A nanobody that binds this site has to solve a mostly greasy problem. The target is a DUF4170 domain-containing protein from Sphingomonas, and the surface in question is rich in leucine, valine and phenylalanine, with a few charged residues and some exposed backbone at its edges. A binder must cover the oily part snugly, yet leave no polar group stranded. The structures here are computer models, and every effect described was judged by computed interface scores, not by experiment.

Target sequence: MSKMHLVFGGRVSDPQTLDFVDLKEVDLVGLFPDYESAEKAWRAAAQRTVDDAEMKYVVVPLHRLLEPELK

Starting nanobody sequence: QVQLVEYGGGSVQAGGYLRLSCVASGSTSSIILEGWYRQAPGKERELVASILLGIIAVYADSVKGRFTISRDNAKNTVYLQMNSLKPEDTAVYYCAASSDPFKGYPYWGQGTQVTVSS

The predicted pose of the binder on its target:
């Protein structure tokens, strides 16, 4: 069973948080069928913004948003 | 500090519908994840649906195709549209919110009762 991973990022007000300055400017990089493809996309996005300390990208496995409550 | 208040609970016959609302107030600008949990008597609290960035929704298998989560950014309100209700959906429904999908849900509402009779 595929487990989809979302890659997104944007400008944050605190680099240790996910406090995006403007949710409408969040970069939705894409949904990916596995962690490997999501990580490659995440790494590319992070590299494109490497000189901008306020930009932060993350990988979120969508199944994890449900898994703790579904055992 | 974030406060969540649920509205829209009540009693309905099986096959019916309800729409729950969760109104957020306080320091809500950092909230990116909202969810609906439910807890029936004698059971563990379970996630029913969540929505990330107001766009990406995920659902428990038991409610897929029947429930829809959505967000109205202008009203700081998250909805749960519950269709084709079954007696098994009877529970207290809780709204929850988070600024970090990796750290769980620190903010919770008081809960609203949903009762579905056959």

Residues are numbered sequentially along each chain, not by an antibody scheme. In the starting model, binder CDR2 supplies much of the greasy contact: L52 and I56 meet target L6, L53 meets F8, and V58 lies against L62, L65 and L66. From CDR1, S30 meets D19, I32 meets F20 and L33 meets L65. CDR3 places P101 and F102 against V60, and framework L47 reaches L66.

## Trial 1: I32→V + L53→F

What happens when a CDR1 isoleucine loses a carbon while a CDR2 leucine becomes a flat aromatic ring?

Result: predicted binding is much weaker, and the working design stays as it was. I32 had covered target F20, and L53 had covered F8. The model gives no trustworthy placement for the new pair, so the contacts cannot explain the drop or divide the blame.

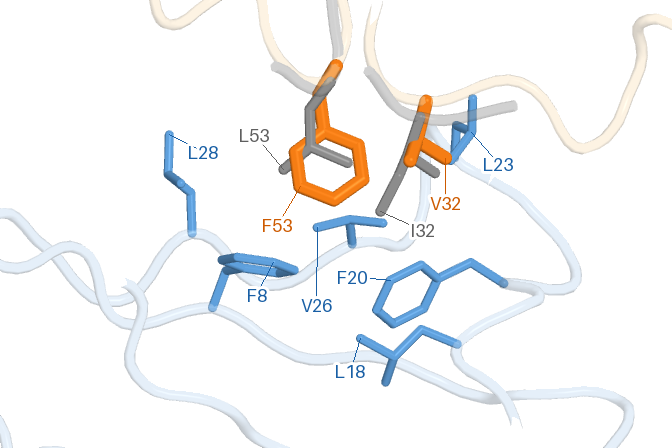
I32→V and L53→F near target residues F8, F20 and L23, with the old side chains gray, the new ones orange and the target's residues blue. These views use one predicted model apiece and draw its polar contacts as dashes; some don't hold up in repeat predictions, and the text doesn't count them.

## Trial 2: S50→I + S99→M + P101→Y

Do larger side chains in CDR2 (S50→I) and CDR3 (S99→M and P101→Y) suit this surface?

Result: the set is expected to hurt binding. S50 had only grazed target L65, S99 had brushed L18 and D19, and P101 had rested on V60. No dependable pose emerges for the replacements. One possible reason is that two small polar residues become greasy, which may suit the edge near D19 poorly.

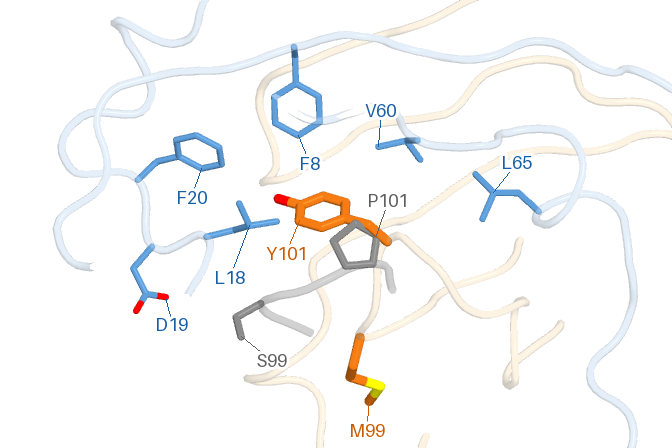
S99→M and P101→Y beside target residues L18, D19, V60 and L65.

## Trial 3: I56→K + D100→G

Can CDR2 carry a positive charge at position 56 while CDR3 gives up a negative one at position 100?

Result: the pair is predicted to be strongly deleterious. I56 had sat against target L6 and L62, both purely greasy, while D100 had made slight contact with L18. The new contacts are unresolved, but a lysine charge probably pays a price among leucines.

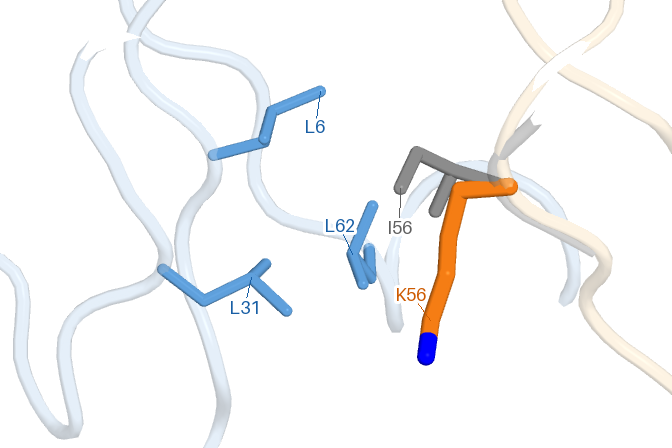
I56→K laid onto the working design's pose, near target residues L6, L31 and L62.

## Trial 4: S50→I + F102→T

What if CDR2 gains a greasy side chain at position 50 and CDR3 trades an aromatic one for a small polar one at 102?

Result: predicted binding is weaker, so neither change is kept. F102 had covered target V60, and S50 had lightly met L65. The modelled pose is too uncertain to read new contacts. Threonine offers less greasy surface than phenylalanine, which may contribute.

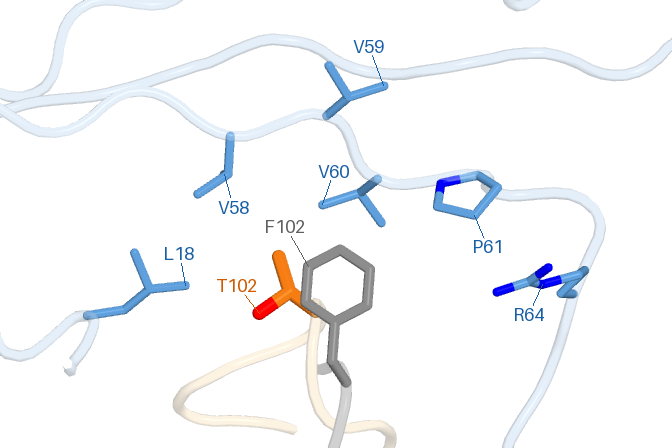
F102→T near target residues V58, V59 and V60.

## Trial 5: S30→Q + L53→F

Does a longer polar side chain in CDR1, paired with an aromatic one in CDR2, improve the fit?

Result: the pair is predicted to be neutral, and the working design is unchanged. Q30 keeps the contact with target D19 and adds a hydrogen bond to the backbone of F20. F53 spreads from F8 to F20, L23, V26 and L28, but I56 loses its hold on L62. Gains and losses may roughly cancel.

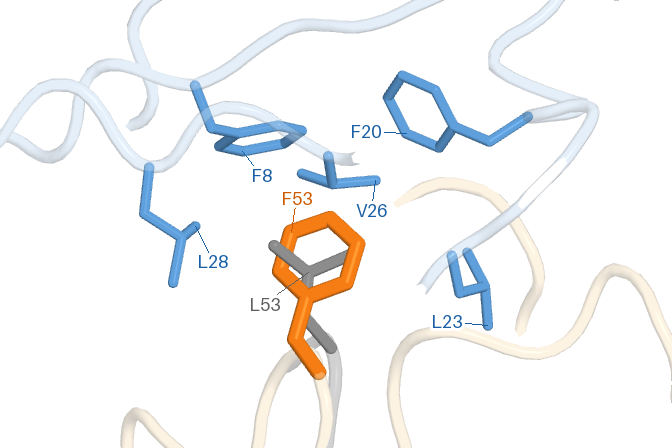
L53→F among target residues F8, F20, L23, V26 and L28.

## Trial 6: I31→L + S50→N + P101→L

Do a reshaped greasy residue in CDR1, a bulkier polar one in CDR2 and a leucine in place of CDR3's proline work together?

Result: much weaker binding is predicted. In the working design, I31 and S50 make only light contact, with target L23 and L65, while P101 sits on V60. The variant's pose is unreliable, and nothing in the contacts shows which change matters most.

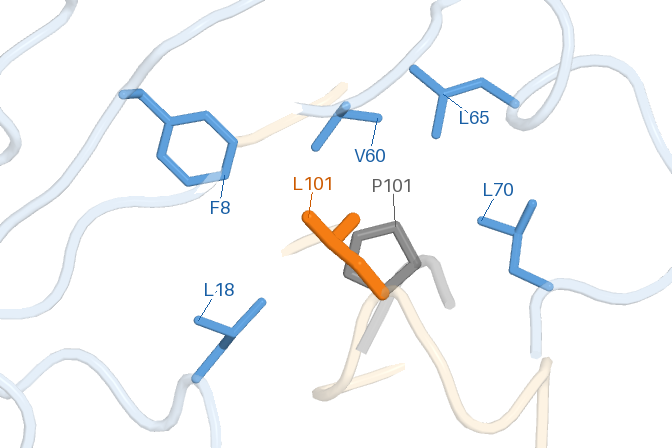
P101→L near target residues L18, V60, L65 and L70.

## Trial 7: I32→L + S99→T + P101→I

How does the site respond to a leucine in CDR1, with a threonine and an isoleucine in CDR3?

Result: the combination is expected to hurt. All three replacements stay close in character to the originals, which had met target F20 (I32), L18 and D19 (S99), and V60 (P101). No clear pose is available, so the cause stays open; a small mismatch in shape is one possibility.

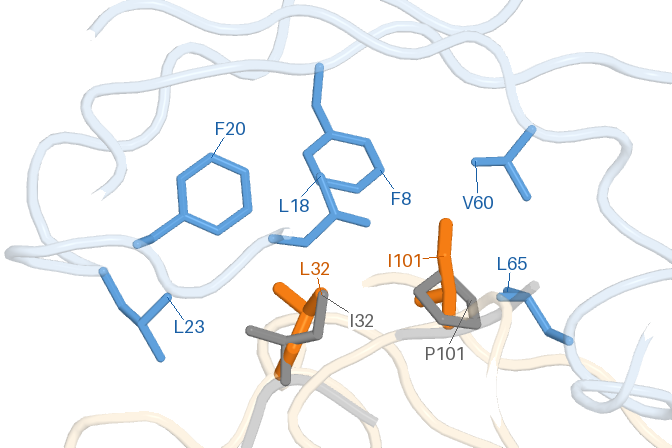
I32→L and P101→I near target residues F8, F20, V60 and L65.

## Trial 8: I32→G + Y59→F + F102→I

Can the interface tolerate losing a CDR1 side chain, a CDR2 hydroxyl and a CDR3 aromatic ring together?

Result: this trio is predicted to be severely deleterious. I32 had covered target F20 and F102 had covered V60, while Y59 only skimmed L66. The new arrangement is not modelled with confidence. Glycine has no side chain to cover F20, a likely part of the loss.

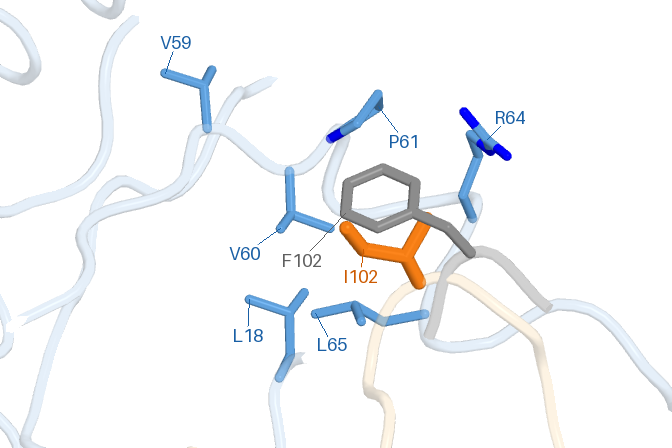
F102→I near target residues V59, V60 and L65.

## Trial 9: L52→A + I55→Q + F102→W

What if CDR2 becomes smaller at 52 and more polar at 55, while CDR3 gains a larger aromatic at 102?

Result: predicted binding falls sharply. L52 had bridged target L6 and L65, I55 had lightly touched L28, and F102 had met V60. The pose is unclear, but the two CDR2 changes remove greasy surface, which may outweigh anything tryptophan adds. Its own effect cannot be separated here.

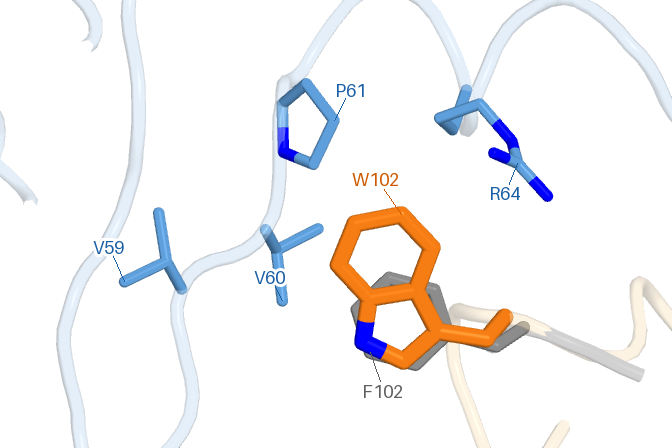
F102→W near target residues V59, V60 and P61.

## Trial 10: I56→F

What does an aromatic ring do at the CDR2 position facing target L6 and L62?

Result: predicted binding is much stronger, and F56 joins the working design. The ring keeps L6 and L62 and adds L31. Nearby, I32 gains L23, L52 gains V60, and S99 forms a hydrogen bond with D19, though P101 loosens from V60. As the only change, I56→F earns the credit, probably through its larger greasy surface.

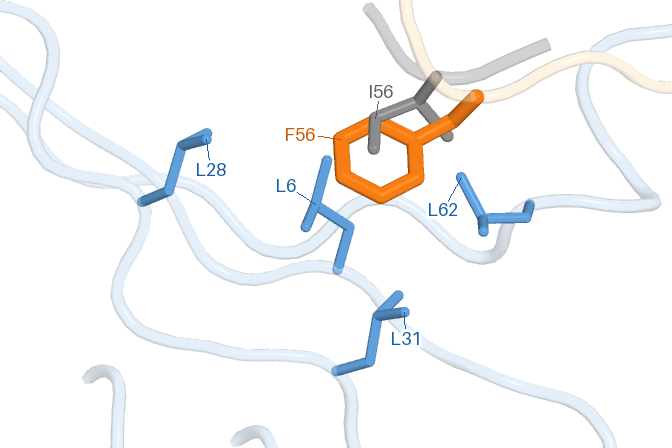
I56→F among target residues L6, L31 and L62.

## Trial 11: P101→N + Y105→M

Can CDR3 swap its proline for a polar asparagine and its tyrosine for a flexible methionine?

Result: the pair is predicted to be strongly deleterious, and both originals stay. P101 had made light contacts across target L18, V60, L65, E69 and L70, and Y105 had brushed L65 and P68. The replacements have no dependable pose. Asparagine's polarity may sit badly among so many greasy neighbors.

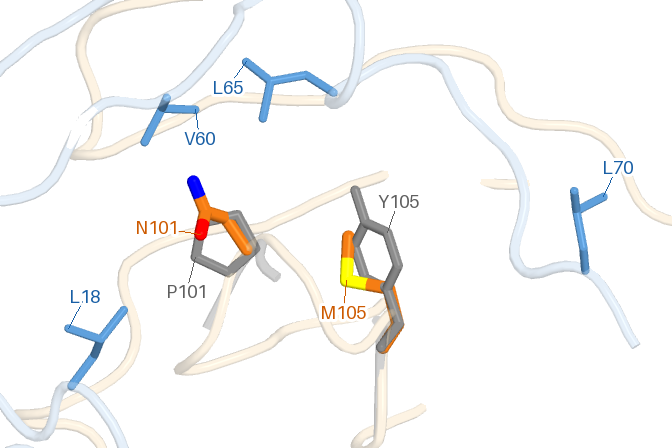
P101→N and Y105→M near target residues L18, V60, L65 and L70.

## Trial 12: G54→R + S99→R

Do two added positive charges, one in CDR2 and one in CDR3, help at this site?

Result: the pair is expected to help, and both arginines are carried forward. R54 lightly touches target L23, where G54 had no steady contact. R99 gives up S99's hydrogen bond to D19 but stays near D19 and L18. Attraction between opposite charges at D19 may contribute, although the two changes were not tested apart.

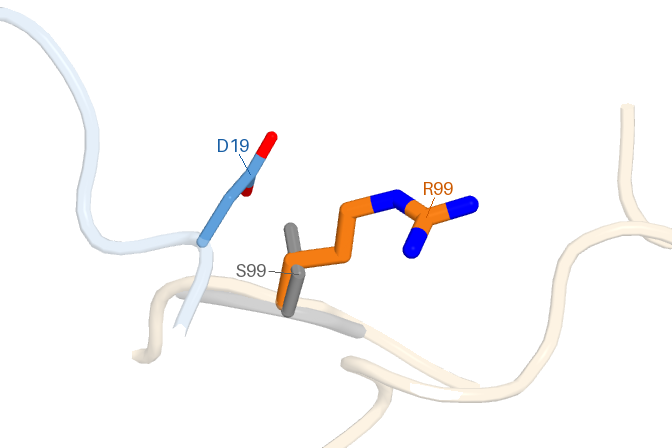
S99→R beside target residue D19.

## Trial 13: F56→L + A57→I + R99→M

Can leucine replace the ring at 56 if CDR2 also gains isoleucine at 57 and CDR3 loses its charge at 99?

Result: predicted binding is much weaker. F56 had covered target L6, L31 and L62, and R99 had lain near L18 and D19; A57 had no steady contact. The new pose is uncertain. Losing both the ring's surface and the charge near D19 is a plausible cause.

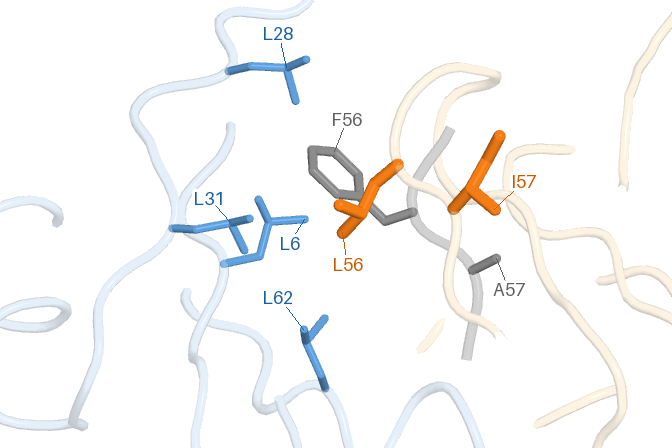
F56→L and A57→I near target residues L6, L28, L31 and L62.

## Trial 14: G104→Y + Y105→M

What if the tyrosine in CDR3 effectively shifts one place along the loop?

Result: the swap is predicted to be highly deleterious. Y104 does gain target E69, L70 and K71, but M105 loses steady contact. Elsewhere F56 releases L62, F102 releases L70, and P101 loses its backbone-to-backbone hydrogen bond with L70. The new contacts apparently do not repay those losses.

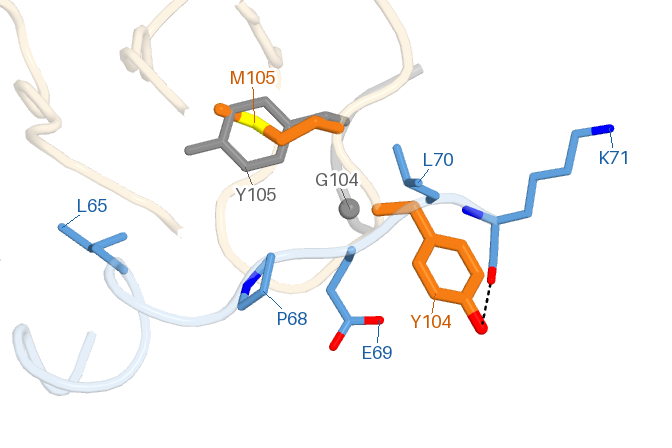
G104→Y and Y105→M near target residues P68, E69, L70 and K71.

## Trial 15: L53→F + R99→K

Does an aromatic residue at 53 in CDR2 suit the working design when CDR3 keeps a positive charge as lysine?

Result: much weaker binding is predicted. F53 reaches target L6, F8, V26 and L28, more than L53's F8 alone, and K99 keeps R99's light contacts with L18 and D19. Yet S30 loses D19 and I32 loses F20. The bulkier ring may disturb CDR1, but the contacts do not prove it.

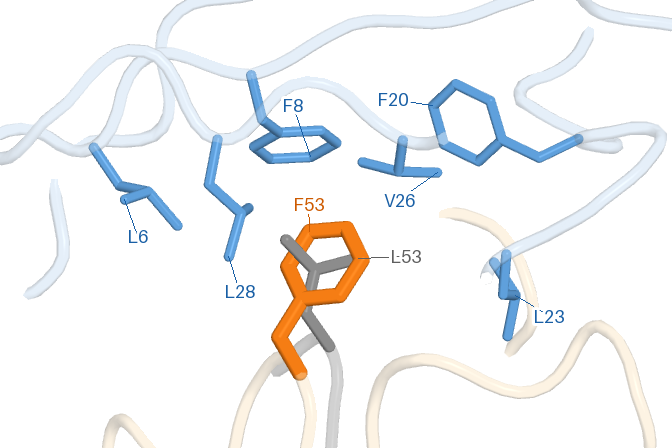
L53→F among target residues L6, F8, V26 and L28.

## Trial 16: S29→T + Y59→H + F102→W

How do a slightly larger CDR1 residue, a histidine in CDR2 and a tryptophan in CDR3 perform together?

Result: predicted binding is stronger, and all three changes enter the working design. W102 keeps target V58, V60 and L70 and adds L18, V59 and K71. T29 and H59 make only light contacts, with F20 and L23 and with L66. S50's side chain gains a hydrogen bond to the backbone of L65, while V58 of the binder loses L62. Tryptophan's broad surface probably helps, but the trio was not separated.

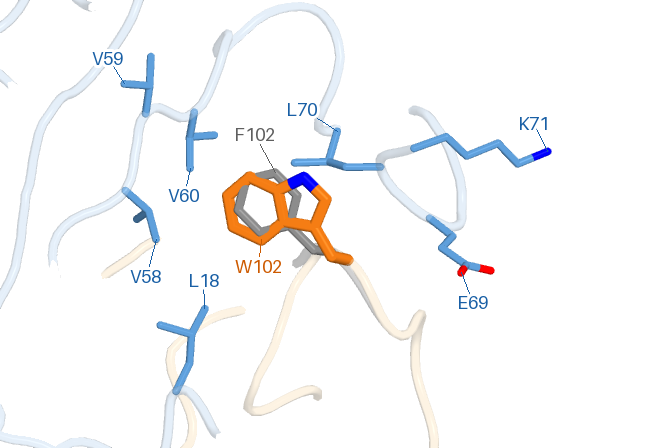
F102→W among target residues L18, V58, V59, V60, L70 and K71.

## Trial 17: L53→Q + Y105→L

Can CDR2 accept a polar side chain at 53 while CDR3 replaces its tyrosine with leucine?

Result: the pair is expected to hurt badly, and neither change is kept. L53 had covered target F8, and Y105 had grazed P68. No reliable pose supports the new side chains. Glutamine's polar end is probably a poor partner for F8.

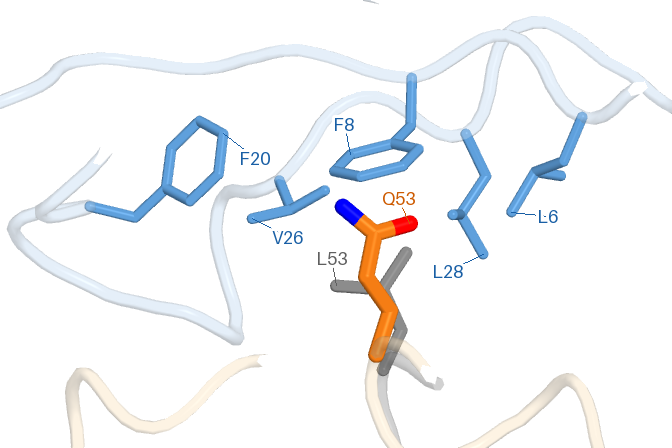
L53→Q laid onto the working design's pose, near target residues F8, V26 and L28.

## What this target wants from a binder

The best design is the one left after the tryptophan trial. It carries S29→T, G54→R, I56→F, Y59→H, S99→R and F102→W, and its predicted binding is much stronger than the start's.

Final nanobody sequence: QVQLVEYGGGSVQAGGYLRLSCVASGSTTSIILEGWYRQAPGKERELVASILLRIFAVHADSVKGRFTISRDNAKNTVYLQMNSLKPEDTAVYYCAASRDPWKGYPYWGQGTQVTVSS

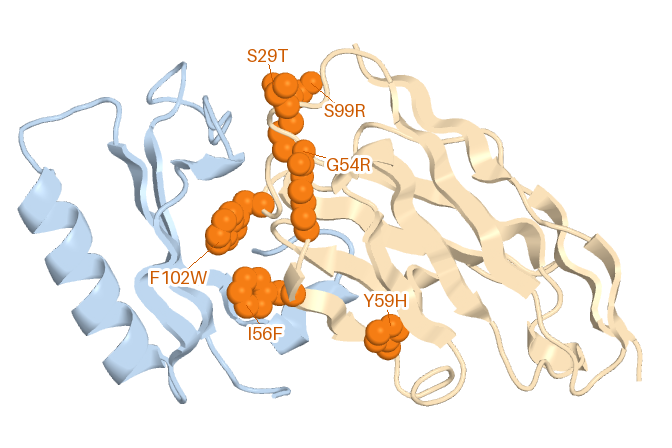
The whole final complex, with the target pale blue, the binder pale orange and the side chains that differ from the start shown as orange spheres.

The predictions favor a large aromatic at binder position 56, against target L6, L31 and L62. This is the clearest lesson, because phenylalanine was tested there alone; lysine and leucine appeared only in losing sets. At 102, tryptophan suits the strip from V58 to V60 and the nearby L70, but with more doubt, since it also appeared in one losing set.

Greasy residues should stay at 32, 52 and 53, facing F8, F20, L23, V60 and L65. Leucine is the safer choice at 53: phenylalanine was neutral at best and glutamine fell in a losing pair. Near D19, arginine at 99 came with a gain, while methionine, threonine and lysine came only with losses.

Serine at 50, proline at 101 and tyrosine at 105 are best left alone, as every set that replaced them was predicted to do worse, though none was changed singly. Above all, the predictions advise against putting charge or polarity into the greasy center, and against counting new contacts without checking which old ones are lost.